Designing a minibinder for ThiS

The target is the sulfur carrier protein ThiS from Lolliginicoccus.

Target sequence: MSTTTTIEARVNGEWRAMPRGSTLHDLLGILGLPAKGIAIAARGDIVPADQWDSHTVEAGDAIEIVTAVQGG

Starting binder sequence: DAEIERLVDRFGEFLASFFRSFEDIFRDPDAPDSEVRLVARIMLRAFARRGISRRDVLEILDLLRPHMSESFFRRLRSALERQ

Predicted complex (target, then binder):
């Protein structure tokens, strides 16, 4: 049974596995990152925060995440 | 100035959205150099998709200086010039 197939996307240059169908919002949860103080670019363009809940990550995507949060 | 006004007229929604996305990041005086370089890369790519040249990006950045930490502004400007 393969109903929970994972995909891989490149996040800040490193391959990361996640469930197929994960959104950018889900990805932040997987990475343990807060939604505050973060910018995300996907496929070479910025994705505004109000779109993260509906933006599905596709296999092979290049995702860049920038955060202002230091330490912790 | 007339060129900047045309860019704002044409791309105002994109510019506002871009700066809103980076608002907290631009004010971080302690961002690592790797993060500053990443911001520069994202900015140049996103602006290039809209036909906004590196020269125009630098002019827009200069107008946004009061909204950034001084450290971030100087380091981002330098990174944009090297790209």

All structures and binding outcomes here are computed rather than measured.

Is the binder mutant D28N/I42V/R82E predicted to improve on the starting design, our first baseline? I42 rests on the target's A41 and E64, D28 grazes its A68 and Q70, and R82 makes no lasting contact. No, it is a large predicted step backward. No reliable binding pose emerges, so contacts cannot tell us which substitution is responsible.

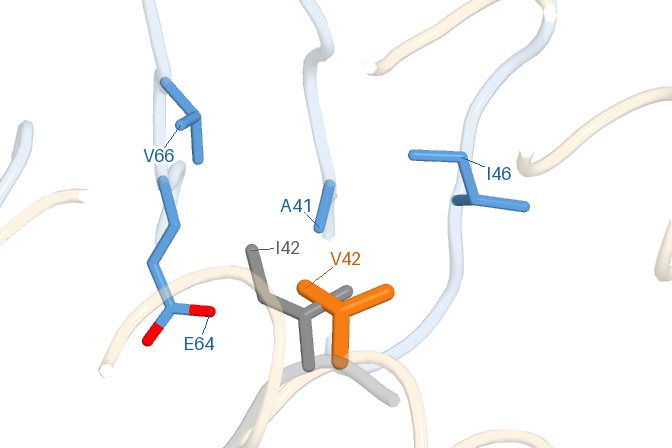
I42V, overlaid on the baseline pose near target A41, I46, E64 and V66, with the old side chain gray, the new one orange and target residues blue. In every panel, a dashed line is a polar contact in that particular model; only those that persist from model to model count as bonds in the text.

What should we expect from S17T/F18M/E35Q, where S17 brushes target P48, F18 lies against target I46 and E35 against target V66? Binding is predicted to be greatly impaired. T17 settles on target P48 and M18 still meets target I46, while Q35 only skims the surface. Losing the aromatic ring may matter, but that change is not isolated.

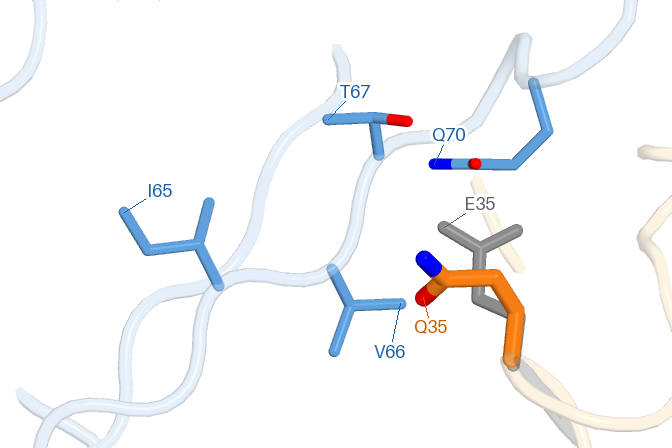
E35Q beside target I65, V66, T67 and Q70.

Is F22W/I25L/R50Y modelled as tighter, looser or the same? F22 covers target A39, I46 and V66, I25 covers target I38, A39, V66 and A68, and R50 forms a salt bridge with target D45. Much looser, by prediction, with no dependable pose. Tryptophan may crowd the hydrophobic patch, and tyrosine cannot replace arginine's positive charge.

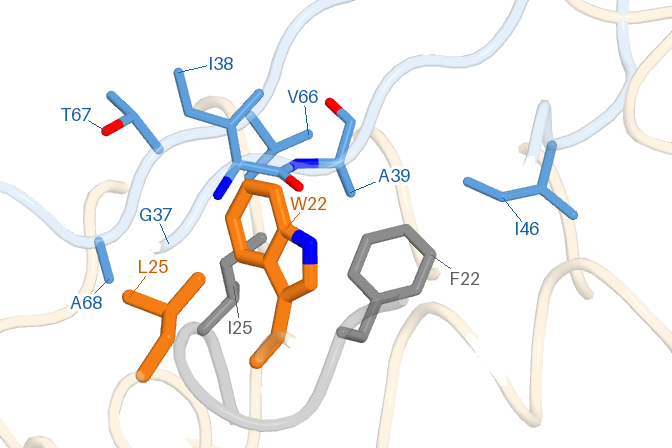
I25L and F22W, overlaid on the baseline pose near target G37, I38, A39, I46, V66, T67 and A68.

Would F14K/F18W/S21L/R50L leave binding unaffected? F18 and S21 sit against target I46, R50 pairs with target D45, and F14 grazes both target residues. No, predicted binding drops steeply, and the binder's placement becomes uncertain. Crowding around target I46 and loss of the salt bridge are both plausible causes.

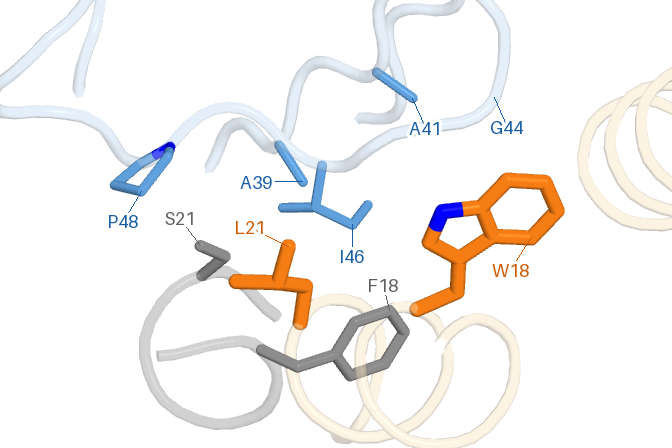
S21L and F18W beside target A39, A41, G44, I46 and P48.

Does R10E/E35Q/I42V improve on the baseline? R10 has no stable partner on the target, E35 meets target V66, and I42 meets target A41 and E64. No, the prediction is far worse, and there is no trustworthy pose to explain why.

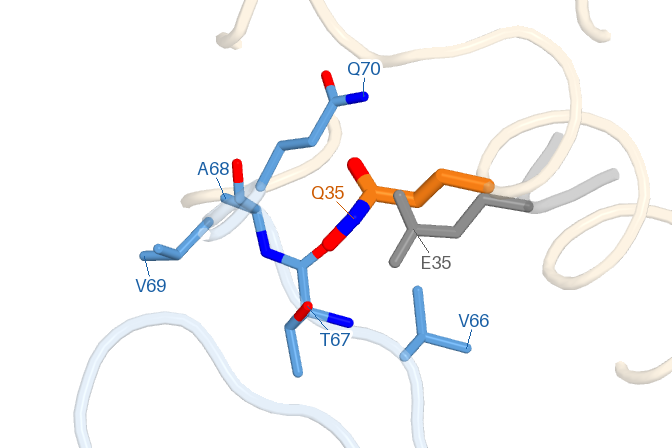
E35Q beside target V66, T67, A68, V69 and Q70.

How should S17T/A31V/L64V/F73H fare, given that S17 brushes target P48 and the others make no steady contact? Binding is predicted to improve, and this mutant becomes the baseline. T17 now rests on target P48, and V31 and D28 on target A68. Binder D24 gains a salt bridge to target K36 and a hydrogen bond to the backbone of target G37, though R49 leaves target D45. The added methyl groups at 17 and 31 probably extend the interface, although the other substitutions may contribute.

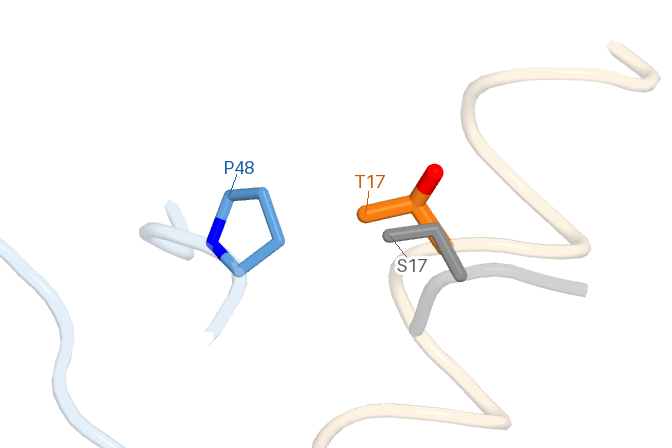
S17T beside target P48.

What is the verdict on T17I/D28E/E35L/R45E: tighter, looser or the same? T17 touches target P48, D28 touches target A68, and R45 pairs with target E64. E35 meets target V66 and hydrogen-bonds to the backbone of target T67. About the same, by prediction, so the baseline stays. I17, E28 and L35 preserve the packing, but the hydrogen bond and salt bridge disappear, suggesting that they are dispensable or compensated for.

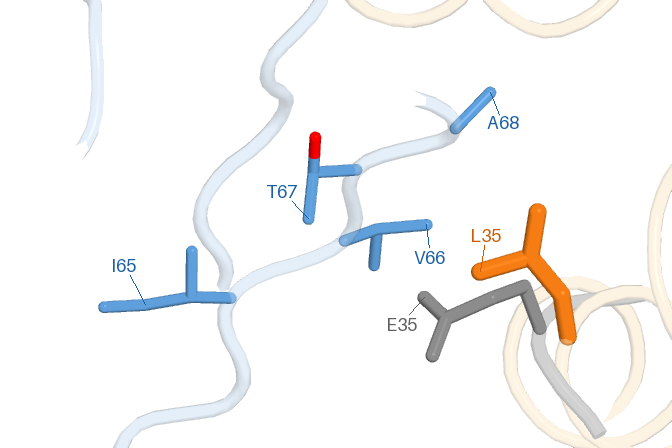
E35L beside target I65, V66, T67 and A68.

Is it true that D1S/E35Q makes no difference? D1 has no lasting contact, while E35 engages target V66 and the backbone of target T67. No, predicted binding rises, and both substitutions are carried forward. Q35 keeps the backbone hydrogen bond, and a neutral amide may be easier to bury there than a carboxylate. E35Q also appears in two much poorer mutants, so their other substitutions or the older background probably account for those losses.

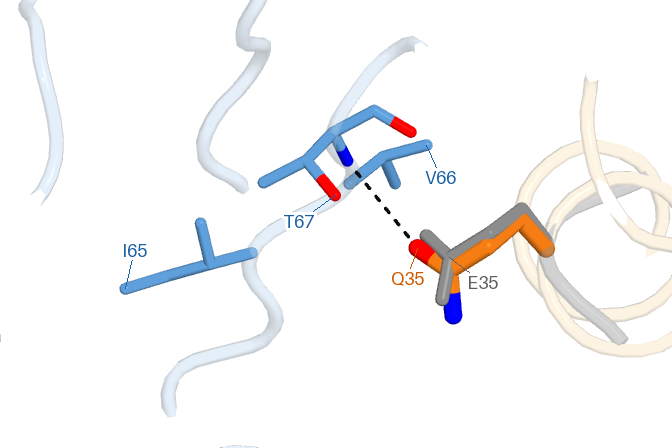
E35Q beside target I65, V66 and T67.

Is F14V/S21F an improvement, where F14 skims target D45 and S21 sits against target I46? No, it is a large predicted setback, with no convincing pose. As with S21L, a bulky residue may not fit at position 21, though both mutants also remove F14, which could support the binder's fold.

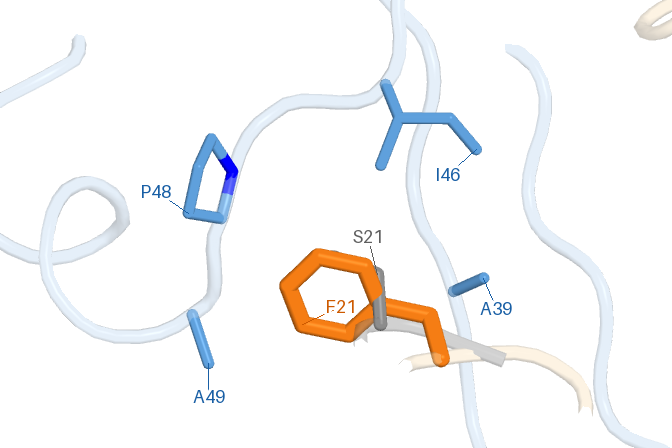
S21F beside target A39, I46, P48 and A49.

What outcome is expected for D28E/L38V/A46L? D28 touches target A68, L38 lies across target E64 and V66, and A46 grazes target G44 and D45. Modelled binding is severely impaired. E28 keeps its contact, but the shorter V38 hardly reaches its partners. L46 presses on target G44, D45 and I46, while S21 loses target I46 and I42 loses target A41. Shortening one side chain and enlarging another may tilt the binder out of its seat.

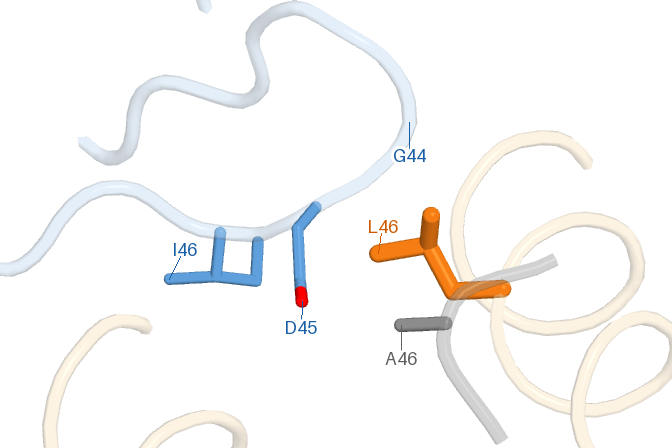
A46L beside target G44, D45 and I46.

Does G12P/D28H/L80I come out tighter, looser or the same? Of these, only D28 has a steady contact, with target A68. The prediction is about the same, and the baseline stays. H28 keeps that contact, suggesting that this loop position does not need a negative charge.

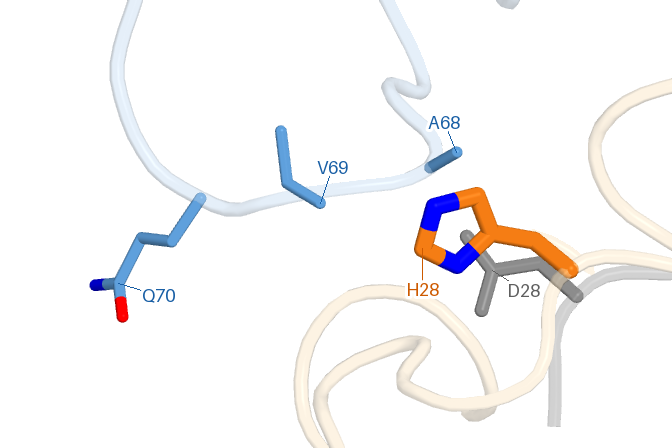
D28H beside target A68, V69 and Q70.

Would binding be unaffected by I25M/D28E/R49M? I25 spans target G37, I38, A39, V66 and A68, D28 touches target A68, and R49 forms a salt bridge with target D45. Yes, predicted binding is essentially unaffected, and the mutant is not kept. M25 covers target V66, T67 and A68, E28 moves to target V69, and M49 leans on target D45 without the charge pair. Flexible methionines may supply enough packing to compensate.

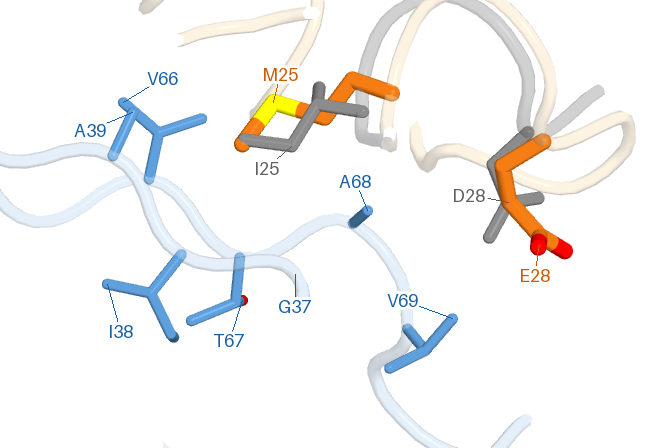
I25M and D28E beside target G37, I38, A39, V66, T67, A68 and V69.

Is V39A/I42V/H67L a step forward? V39 meets target V66, I42 meets target A41 and E64, and H67 has no stable contact. Yes, it is a predicted improvement and the new baseline. A39 only brushes target V66, V42 keeps both partners, and R49 gains contact with target G44 and a hydrogen bond to the backbone of target R43. Smaller side chains may let the second helix settle closer. The poor earlier mutants containing I42V suggest that any benefit from it depends on the surrounding sequence.

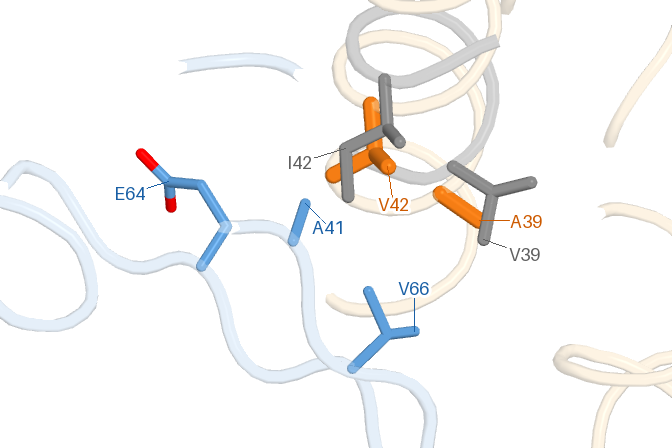
I42V and V39A beside target A41, E64 and V66.

How is I25F/D30V expected to compare? I25 still spans target G37, I38, A39, V66 and A68, and D30 has no steady partner. Predicted binding is comparable, so the baseline stays. F25 keeps those contacts and adds target T67, and V30 grazes target V69, but D28 loses target A68. The patch seems to have room for a ring without clearly rewarding it.

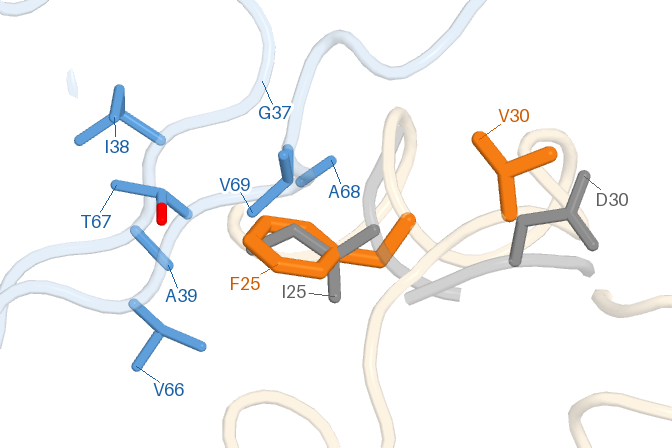
I25F and D30V beside target G37, I38, A39, V66, T67, A68 and V69.

Tighter, looser or the same for I25L/D30M/A46L/R49T? I25 covers the same patch, D30 lacks a partner, A46 skims target G44 and D45, and R49 engages target R43, G44 and D45. Looser, by prediction. L25 slips off target G37, I38 and A39, M30 finds no partner, and L46 again presses on target G44, D45 and I46. T49 loses arginine's hydrogen bond and salt bridge. Since methionine is tolerated at 49, threonine's short reach or the bulk at 46 may matter more than the charge.

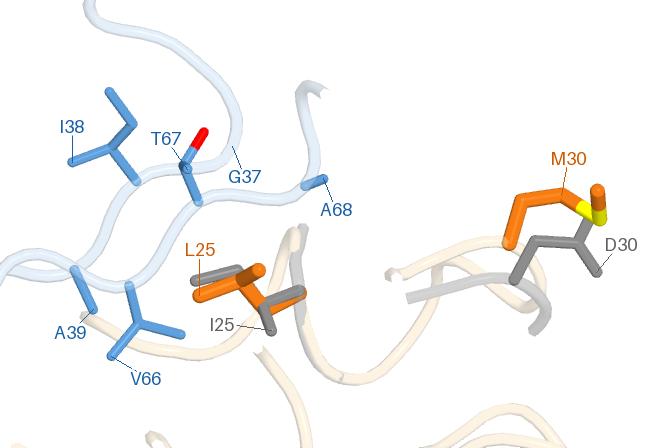
I25L and D30M beside target G37, I38, A39, V66, T67 and A68.

Is it true that V31I/R41A/V42A leaves binding as it is? V31 rests on target A68, V42 on target A41 and E64, and binder R41 has no lasting contact. No, predicted binding falls sharply. I31 merely grazes target T67 and A42 target A41, while binder S21, I25 and L38 also lose contacts. Alanine is probably too small for position 42, though the loop substitution may share the blame.

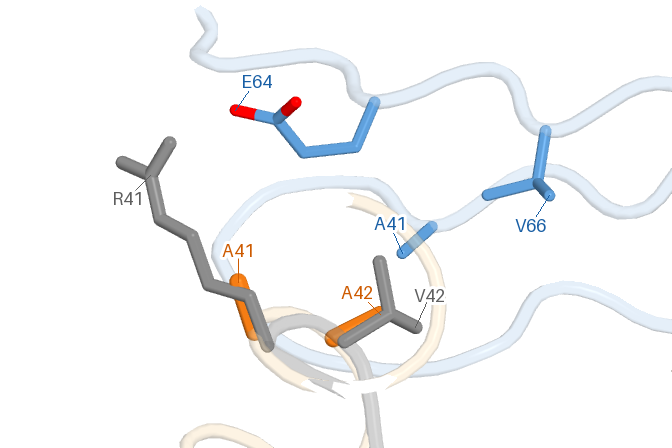
V42A and R41A beside target A41, E64 and V66.

Does I4V/I25V/S69A/E81R improve on the baseline? Only I25 steadily touches the target, across the patch around its A39 and V66. No, the two are predicted to be roughly equal, and the baseline stays. V25 retains only target I38 and V66, so complete coverage of this patch appears unnecessary.

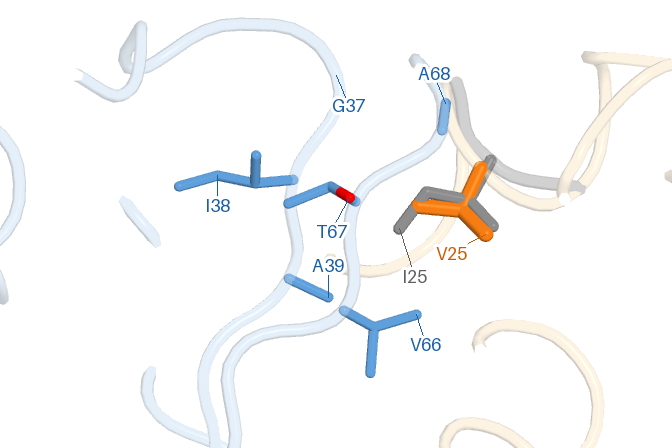
I25V beside target G37, I38, A39, V66, T67 and A68.

What should we expect from F22L/R49Y, where F22 covers target A39, I46 and V66, and R49 holds the target loop at R43, G44 and D45? Binding is predicted to be greatly impaired. L22 no longer reaches target V66 and Y49 has no steady contact. Binder R41 and R45 gain salt bridges to target E64, but these apparently cannot replace the ring and the hold on the loop.

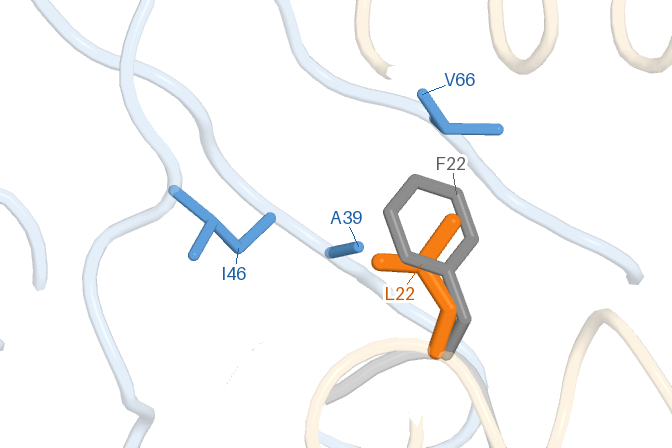
F22L beside target A39, I46 and V66.

The best design carries D1S/S17T/A31V/E35Q/V39A/I42V/L64V/H67L/F73H. It is predicted to bind far better than the starting design, with a confidently modelled interface.

Final binder sequence: SAEIERLVDRFGEFLATFFRSFEDIFRDPDVPDSQVRLAARVMLRAFARRGISRRDVLEILDLVRPLMSESFHRRLRSALERQ

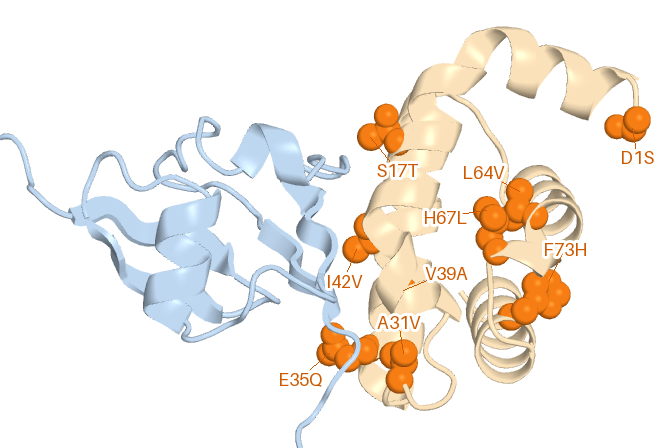
The final complex, with the target pale blue, the binder pale orange and side chains that differ from the start as orange spheres.

The predictions favor a hydrophobic center on the binder's first helix: phenylalanines at 18 and 22 against target I46, with F22 also reaching target A39 and V66, a small residue at 21, and a nonpolar one at 25, where isoleucine, valine, methionine and phenylalanine all serve. On the second helix they favor leucine at 38, alanine at 39 together with valine at 42, and glutamine at 35 to hydrogen-bond with the backbone of target T67.

At the rim they favor T17 against target P48, V31 against target A68, and complementary charges: D24 for target K36, and R49 and R50 for target D45. Binder position 28 is permissive, and salt bridges to target E64 appear optional.

The predictions disfavor mutants that add bulk at 21 or 46, replace F14, F18, F22 or R50, shorten L38, shrink 42 to alanine, or put threonine or tyrosine at 49. Every mutant combines substitutions, so each of these preferences remains an inference.